# Tuning a helical minibinder against a pentapeptide repeat protein

A surface that mixes acidic loops, exposed nonpolar side chains and arginines poses a chemical problem: a binder must cover the nonpolar groups while compensating the nearby charges for the water they lose. The target here, a bacterial pentapeptide repeat-containing protein, presented such a site.

Target sequence: MADRKHGMPAPPTETTVRSADWDGRDLTGETYRRVLFVDVDMTELINRGSSFEECSFRNVRFNVSEHEDALFLNCTFSRCSFFDATFKGCKLTGSMFDGCSYGLLKVDGGDWSFVGLPGADLRGSALHGVRLREADLTGVRLEGAEVRRCDLSGAWLHSADLTGCDLRGSDLGDLDPHTVKLGKAVIDPYQATVVATALGLEVRA

Starting minibinder, 78 residues: SEKAEMVASAVKQYSDHILSLKEKIKRSKRELGDSPAGLALERHLRAQVRNVRRRLRNYLRANPDHEVTEDVEALFDD

Structure prediction before any mutation:
């Protein structure tokens, strides 16, 4: 199954965990490599420092889960739920998301570089201090969301809806304002000069 | 409105989660009774209920325009 839309096919897996009840489980320092999780309930999972490398998650519920200093490297998430999930200081480099839901998702810090979230509905989410370099955010819905102090260098935001999104502190240097909806987005004065410059204005003191 | 729909959806998800946990408690009592393992599992599940109730309560407090139904109020009863 090749779930990646902008690069390499999904990595193969070697072991399957199917239909398991991990609700409320505490994972500390565990390592999973090339595992397929199918129909697993990870609701209220407490994850401290565990690593998932080249894993695939299919129809996995991460609702109300808490992840701190965890790694999800080059993972694929298909039809997963992240309702009220929290990721603090996590590294999700290269992971891809397809058909997932994200109500009230909270991300605080960490490295989400090269993640694929095309078309994701992130309304109501809060992304604070996140490294999102080269992330595929094509067509994402971020109306009214918070994307604060994030590094968006090289991120793909074509067709994204940022209406009313609080962007303060985020790096907007690579944003093409012609390709996104920005009505009522909240920016700081420095970001205003960056956006004006991207529109072709000359900003002078 | 989109905000009202989002709030209603979130409240429903918290509600469904609490109901699912309450059902797990009933199942654990039927399967394990008052065994040491059954009591430990029940304690764990009730801690999860308290956590989700707290999240729901905080969310409702942050969204005071949302009308709380009797079904939702009942989720805070044991």

Binding was never measured, and all structures and effects described here came from a model that predicts structure. Each design introduced mutations into the best binder so far, called the current lead.

## 1. Y59F

Binder Y59, on helix 2, rested against target L104. Removing its hydroxyl had a neutral predicted effect, and the starting design remained the current lead. F59 still met L104, suggesting that the ring sufficed for this contact.

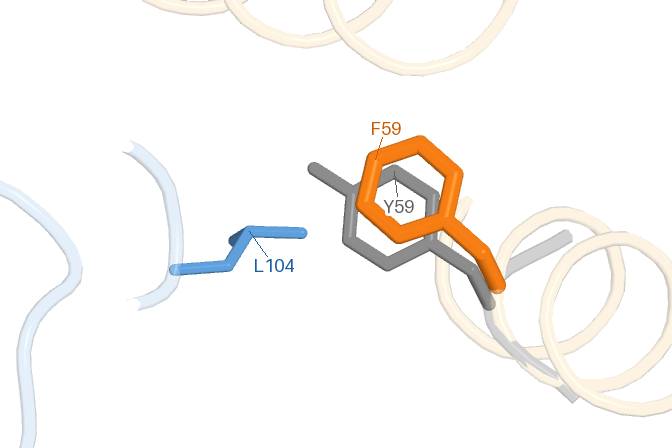
Y59F beside target L104, with the old side chain in gray, the new one in orange and target residues in blue. These views use one predicted model apiece and draw its polar contacts as dashes; only those that persist from model to model count as bonds in the text.

## 2. A10Q

Glutamine replaced binder A10, whose methyl group on helix 1 touched target F83. The design was inferior by the score and was dropped. It could not be placed reliably on the target, perhaps because the longer side chain lacked room.

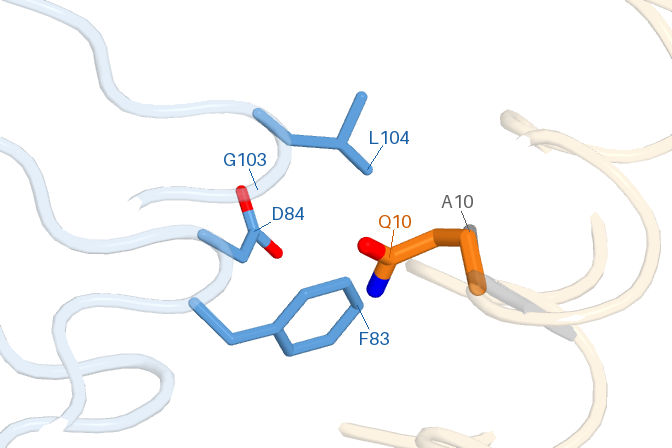
A10Q overlaid on the earlier design's pose, with target F83, D84, G103 and L104.

## 3. A10V

The same alanine against target F83 was changed to valine. The predicted effect was negative, and A10 stayed. No dependable binding arrangement emerged. Since polar and nonpolar replacements both lost ground, size was the likelier obstacle.

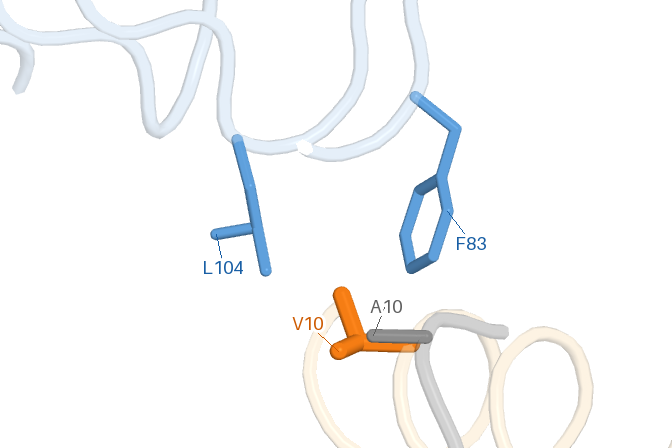
A10V with target F83 and L104.

## 4. H17R

Binder H17, on helix 1, lay against target T43 and E44 and hydrogen-bonded to the latter. Arginine proved superior by the score, and this design became the current lead. R17 kept the packing and formed salt bridges with target D23 and E44. Its long, positively charged side chain probably suited the paired acids, outweighing the loss of links from binder K24 to target D21 and binder Q48 to target E44.

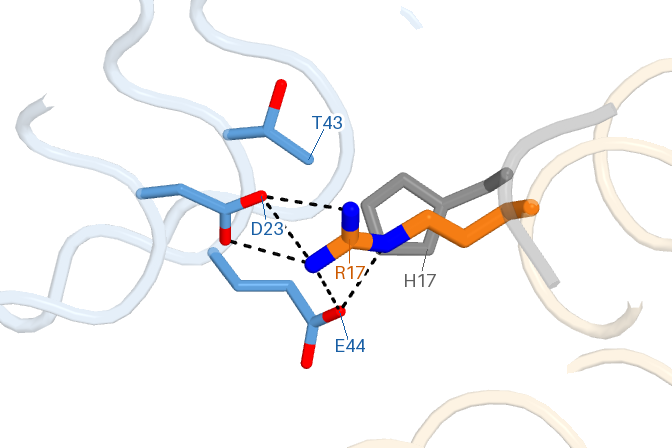
H17R with target D23, T43 and E44.

## 5. Q13E+R55K

Binder Q13, on helix 1, touched target F83. Binder R55, on helix 2, lay across target V64 and D84, formed salt bridges with E66 and D84, and hydrogen-bonded to the D84 backbone. Together the mutations made no appreciable predicted difference, and the pair was not adopted. E13 still touched F83, while K55 lost the E66 bridge and the backbone bond. The mutations may each have been neutral or may have offset one another.

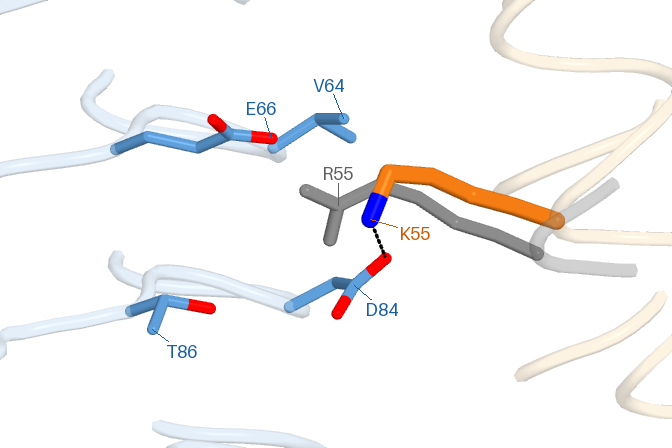
R55K with target V64, E66, D84 and T86.

## 6. Q13E+S28N

The mutation of binder Q13, beside target F83, was next paired with one at S28, a helix 1 residue with no persistent target contact. The predicted effect was strongly positive, and both entered the current lead. E13 stayed against F83, N28 likewise found no lasting partner, and binder H44 came to rest on target G24. These modest changes did not explain so large a gain, and neither mutation was tested alone.

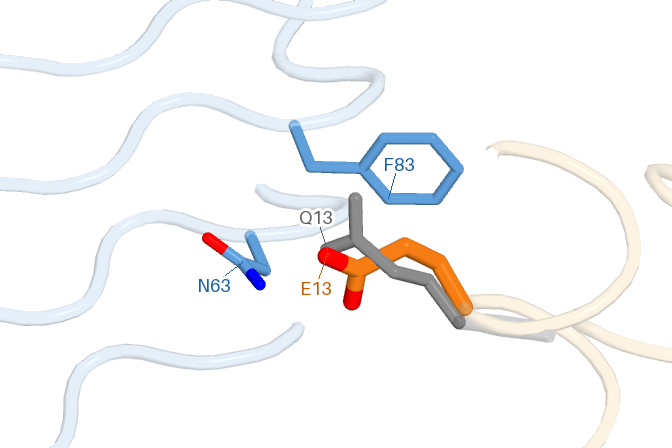
Q13E with target N63 and F83.

## 7. Y14N

Binder Y14, on helix 1, nestled against target F83, D84 and L104 and hydrogen-bonded to D84. With asparagine there, the design was far inferior by the score and was discarded. The complex could not be modelled with confidence. Asparagine can form hydrogen bonds, but presumably lacked the reach and packing surface of tyrosine.

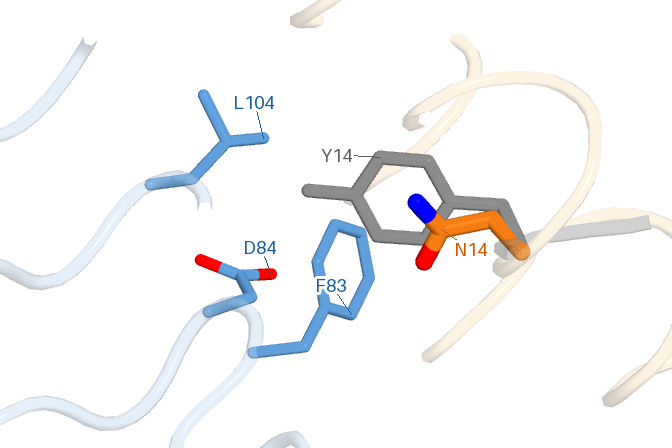
Y14N overlaid on the earlier design's pose, with target F83, D84 and L104.

## 8. R17E

This mutation reversed the charge of binder R17, which bridged target D23 and E44 and touched T43. Its predicted effect was negative, so arginine was retained. E17 still touched T43 and found a salt bridge with target R61, but sat close to both acids. Repulsion probably outweighed the new bridge and the restored links from binder K24 and Q48.

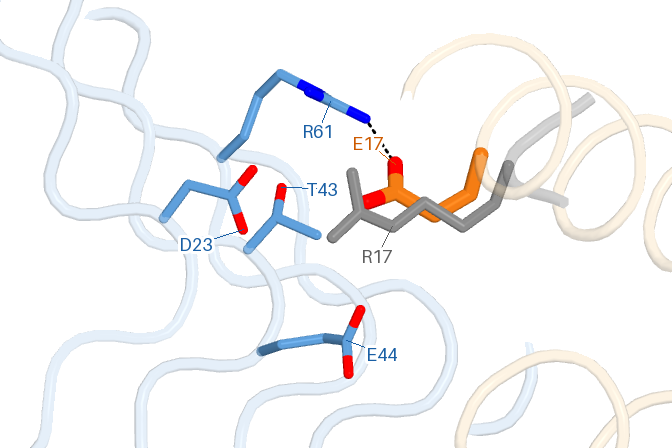
R17E with target D23, T43, E44 and R61.

## 9. Y14F

Phenylalanine removed only the hydroxyl of binder Y14, which contacted target F83 and L104 and hydrogen-bonded to D84. The predicted effect was strongly negative, and the current lead stood. No reliable placement was obtained, so the new contacts were unknown. Because the ring was preserved, the result pointed to the hydroxyl, probably through its bond to D84.

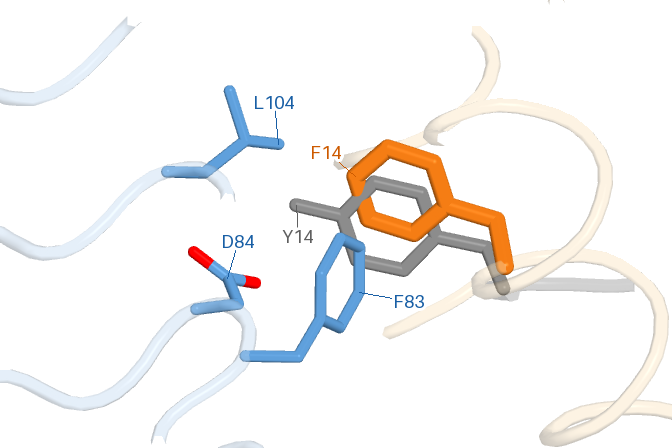
Y14F with target F83, D84 and L104.

## 10. R55H

Histidine replaced binder R55, which lay on target V64 and D84 and paired with the charges of E66 and D84. Far inferior by the score, the design was set aside. H55 touched V64 and hydrogen-bonded to D84 but made neither salt bridge. A shorter, mostly neutral side chain apparently served these acids poorly, even though binder R54 now paired with target E66.

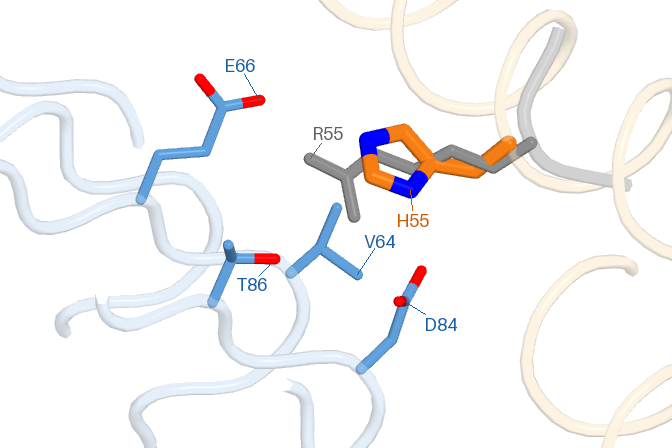
R55H with target V64, E66, D84 and T86.

## 11. N51T

On helix 2, binder N51 hydrogen-bonded to target E44. Threonine had a large negative predicted effect and was not kept. T51 only grazed E44, and binder H44 lost its contact with target G24. The shorter, branched side chain probably could not put a donor where the asparagine amide had been.

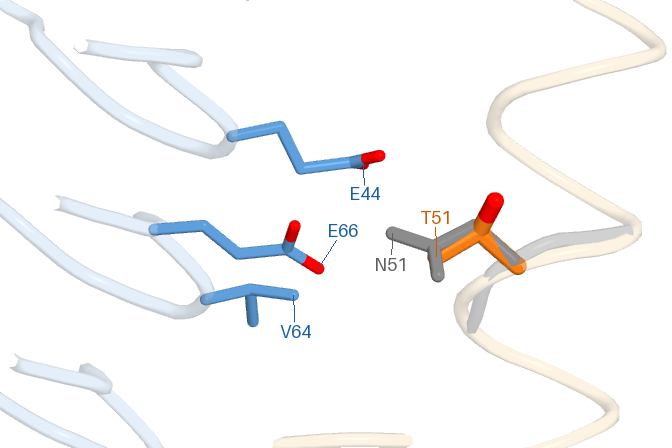
N51T with target E44, V64 and E66.

## 12. E13W+Y14K

Two binder neighbors changed together: E13, which touched target F83, and Y14, which engaged F83, D84 and L104. The result was far inferior by the score, and neither mutation was retained. W13 spread over target N63, V64 and F83, while K14 formed a salt bridge with D84 but lost the tyrosine's packing. Losing Y14 was a plausible cause given its earlier replacements, although the tryptophan's share could not be separated.

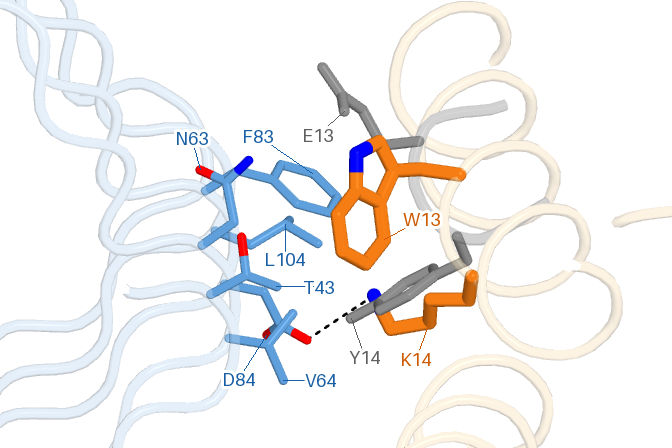
E13W+Y14K with target T43, N63, V64, F83, D84 and L104.

## 13. H44K

Binder H44, on helix 2, leaned on G24 in a target loop. The predicted effect of lysine was positive, and the mutation joined the current lead. K44 preserved the G24 contact and added a hydrogen bond to the backbone of target D23. Its flexible chain probably helped it reach the carbonyl, with a charge suited to this acidic region.

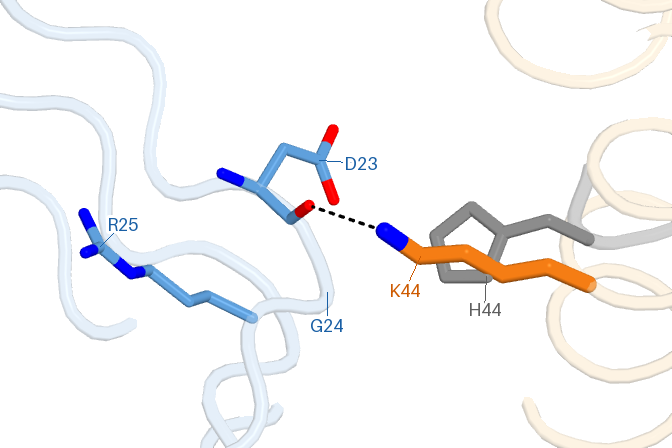
H44K with target D23, G24 and R25.

## 14. R17M

Binder R17, packed against target T43 and E44 and bridging D23 and E44, was exchanged for uncharged methionine. This design was inferior to the current lead by the score and went no further. M17 turned toward target N63, V64 and F83. The new packing apparently did not repay the lost salt bridges.

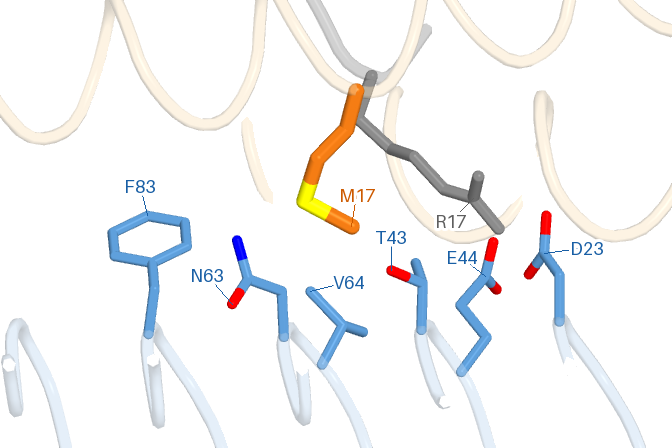
R17M with target D23, T43, E44, N63, V64 and F83.

## 15. M6F

Early in helix 1, binder M6 lay against target R123. Phenylalanine left the score essentially unchanged, so methionine stayed. F6 reached target L104 and G124 as well as R123. The position seemed to tolerate a larger nonpolar group without profiting from the added contact.

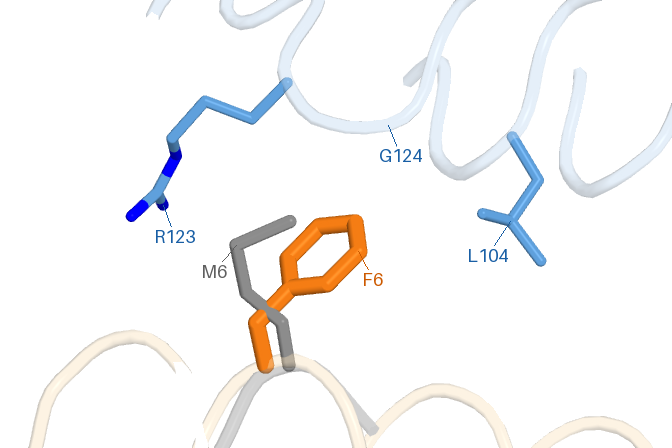
M6F with target L104, R123 and G124.

## 16. Y14V

Valine took the place of binder Y14, the partner of target F83, D84 and L104. A strongly negative predicted effect left tyrosine in place. The binder's position on the target was uncertain, but valine could supply neither a ring nor a hydrogen bond to D84, which likely accounted for the loss.

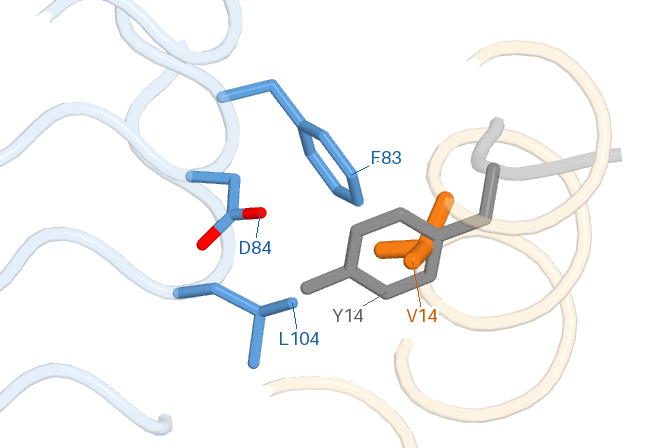
Y14V with target F83, D84 and L104.

## 17. E2Q+R17K

Binder E2, on helix 1, formed salt bridges with target R123 and R141 near the like-charged E143, while binder R17 bridged target D23 and E44. The double mutation was far inferior by the score and was rejected. Q2 made only a hydrogen bond to R123, whereas K17 kept the arginine's partners. This suggested a cost from neutralizing E2, but lysine may also have fitted less well, and neither mutation was isolated.

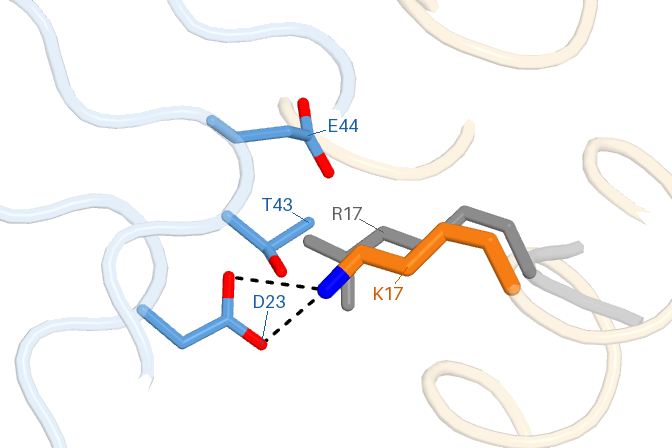
R17K with target D23, T43 and E44.

## The final design and what the predictions favored

The best binder was design 13, which carried Q13E+H17R+S28N+H44K. It was far superior to the start by the score, and its interface was predicted with confidence.

Final sequence: SEKAEMVASAVKEYSDRILSLKEKIKRNKRELGDSPAGLALERKLRAQVRNVRRRLRNYLRANPDHEVTEDVEALFDD

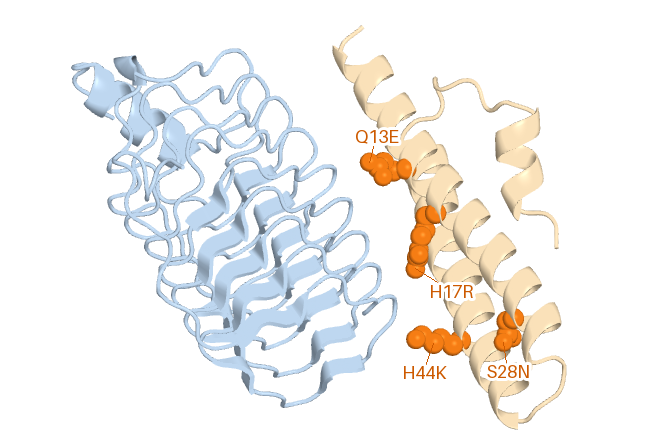
The final complex, with the target in pale blue, the binder in pale orange and side chains that differ from the start as orange spheres.

The predictions favored a binder that met the target's acids with long cationic side chains and well-placed hydrogen bond donors. Binder R17 spanned target D23 and E44, binder K44 reached the D23 backbone, and binder N51 bonded to E44. Binder R55 engaged target E66 and D84, and lysine there was tested only alongside another mutation. Around target F83 and L104, the preferred binder residues were a small alanine at 10 and a tyrosine at 14, with its hydroxyl available to target D84. An acid at binder position 2 may have helped against the target's arginines, while E13 and N28 were favored as a pair for unclear reasons.

Binder positions 6 and 59 accepted phenylalanine without benefit. The predictions argued against enlarging A10, replacing Y14 even with phenylalanine, shortening N51 to threonine, putting histidine at 55, or placing an acidic or nonpolar side chain at 17.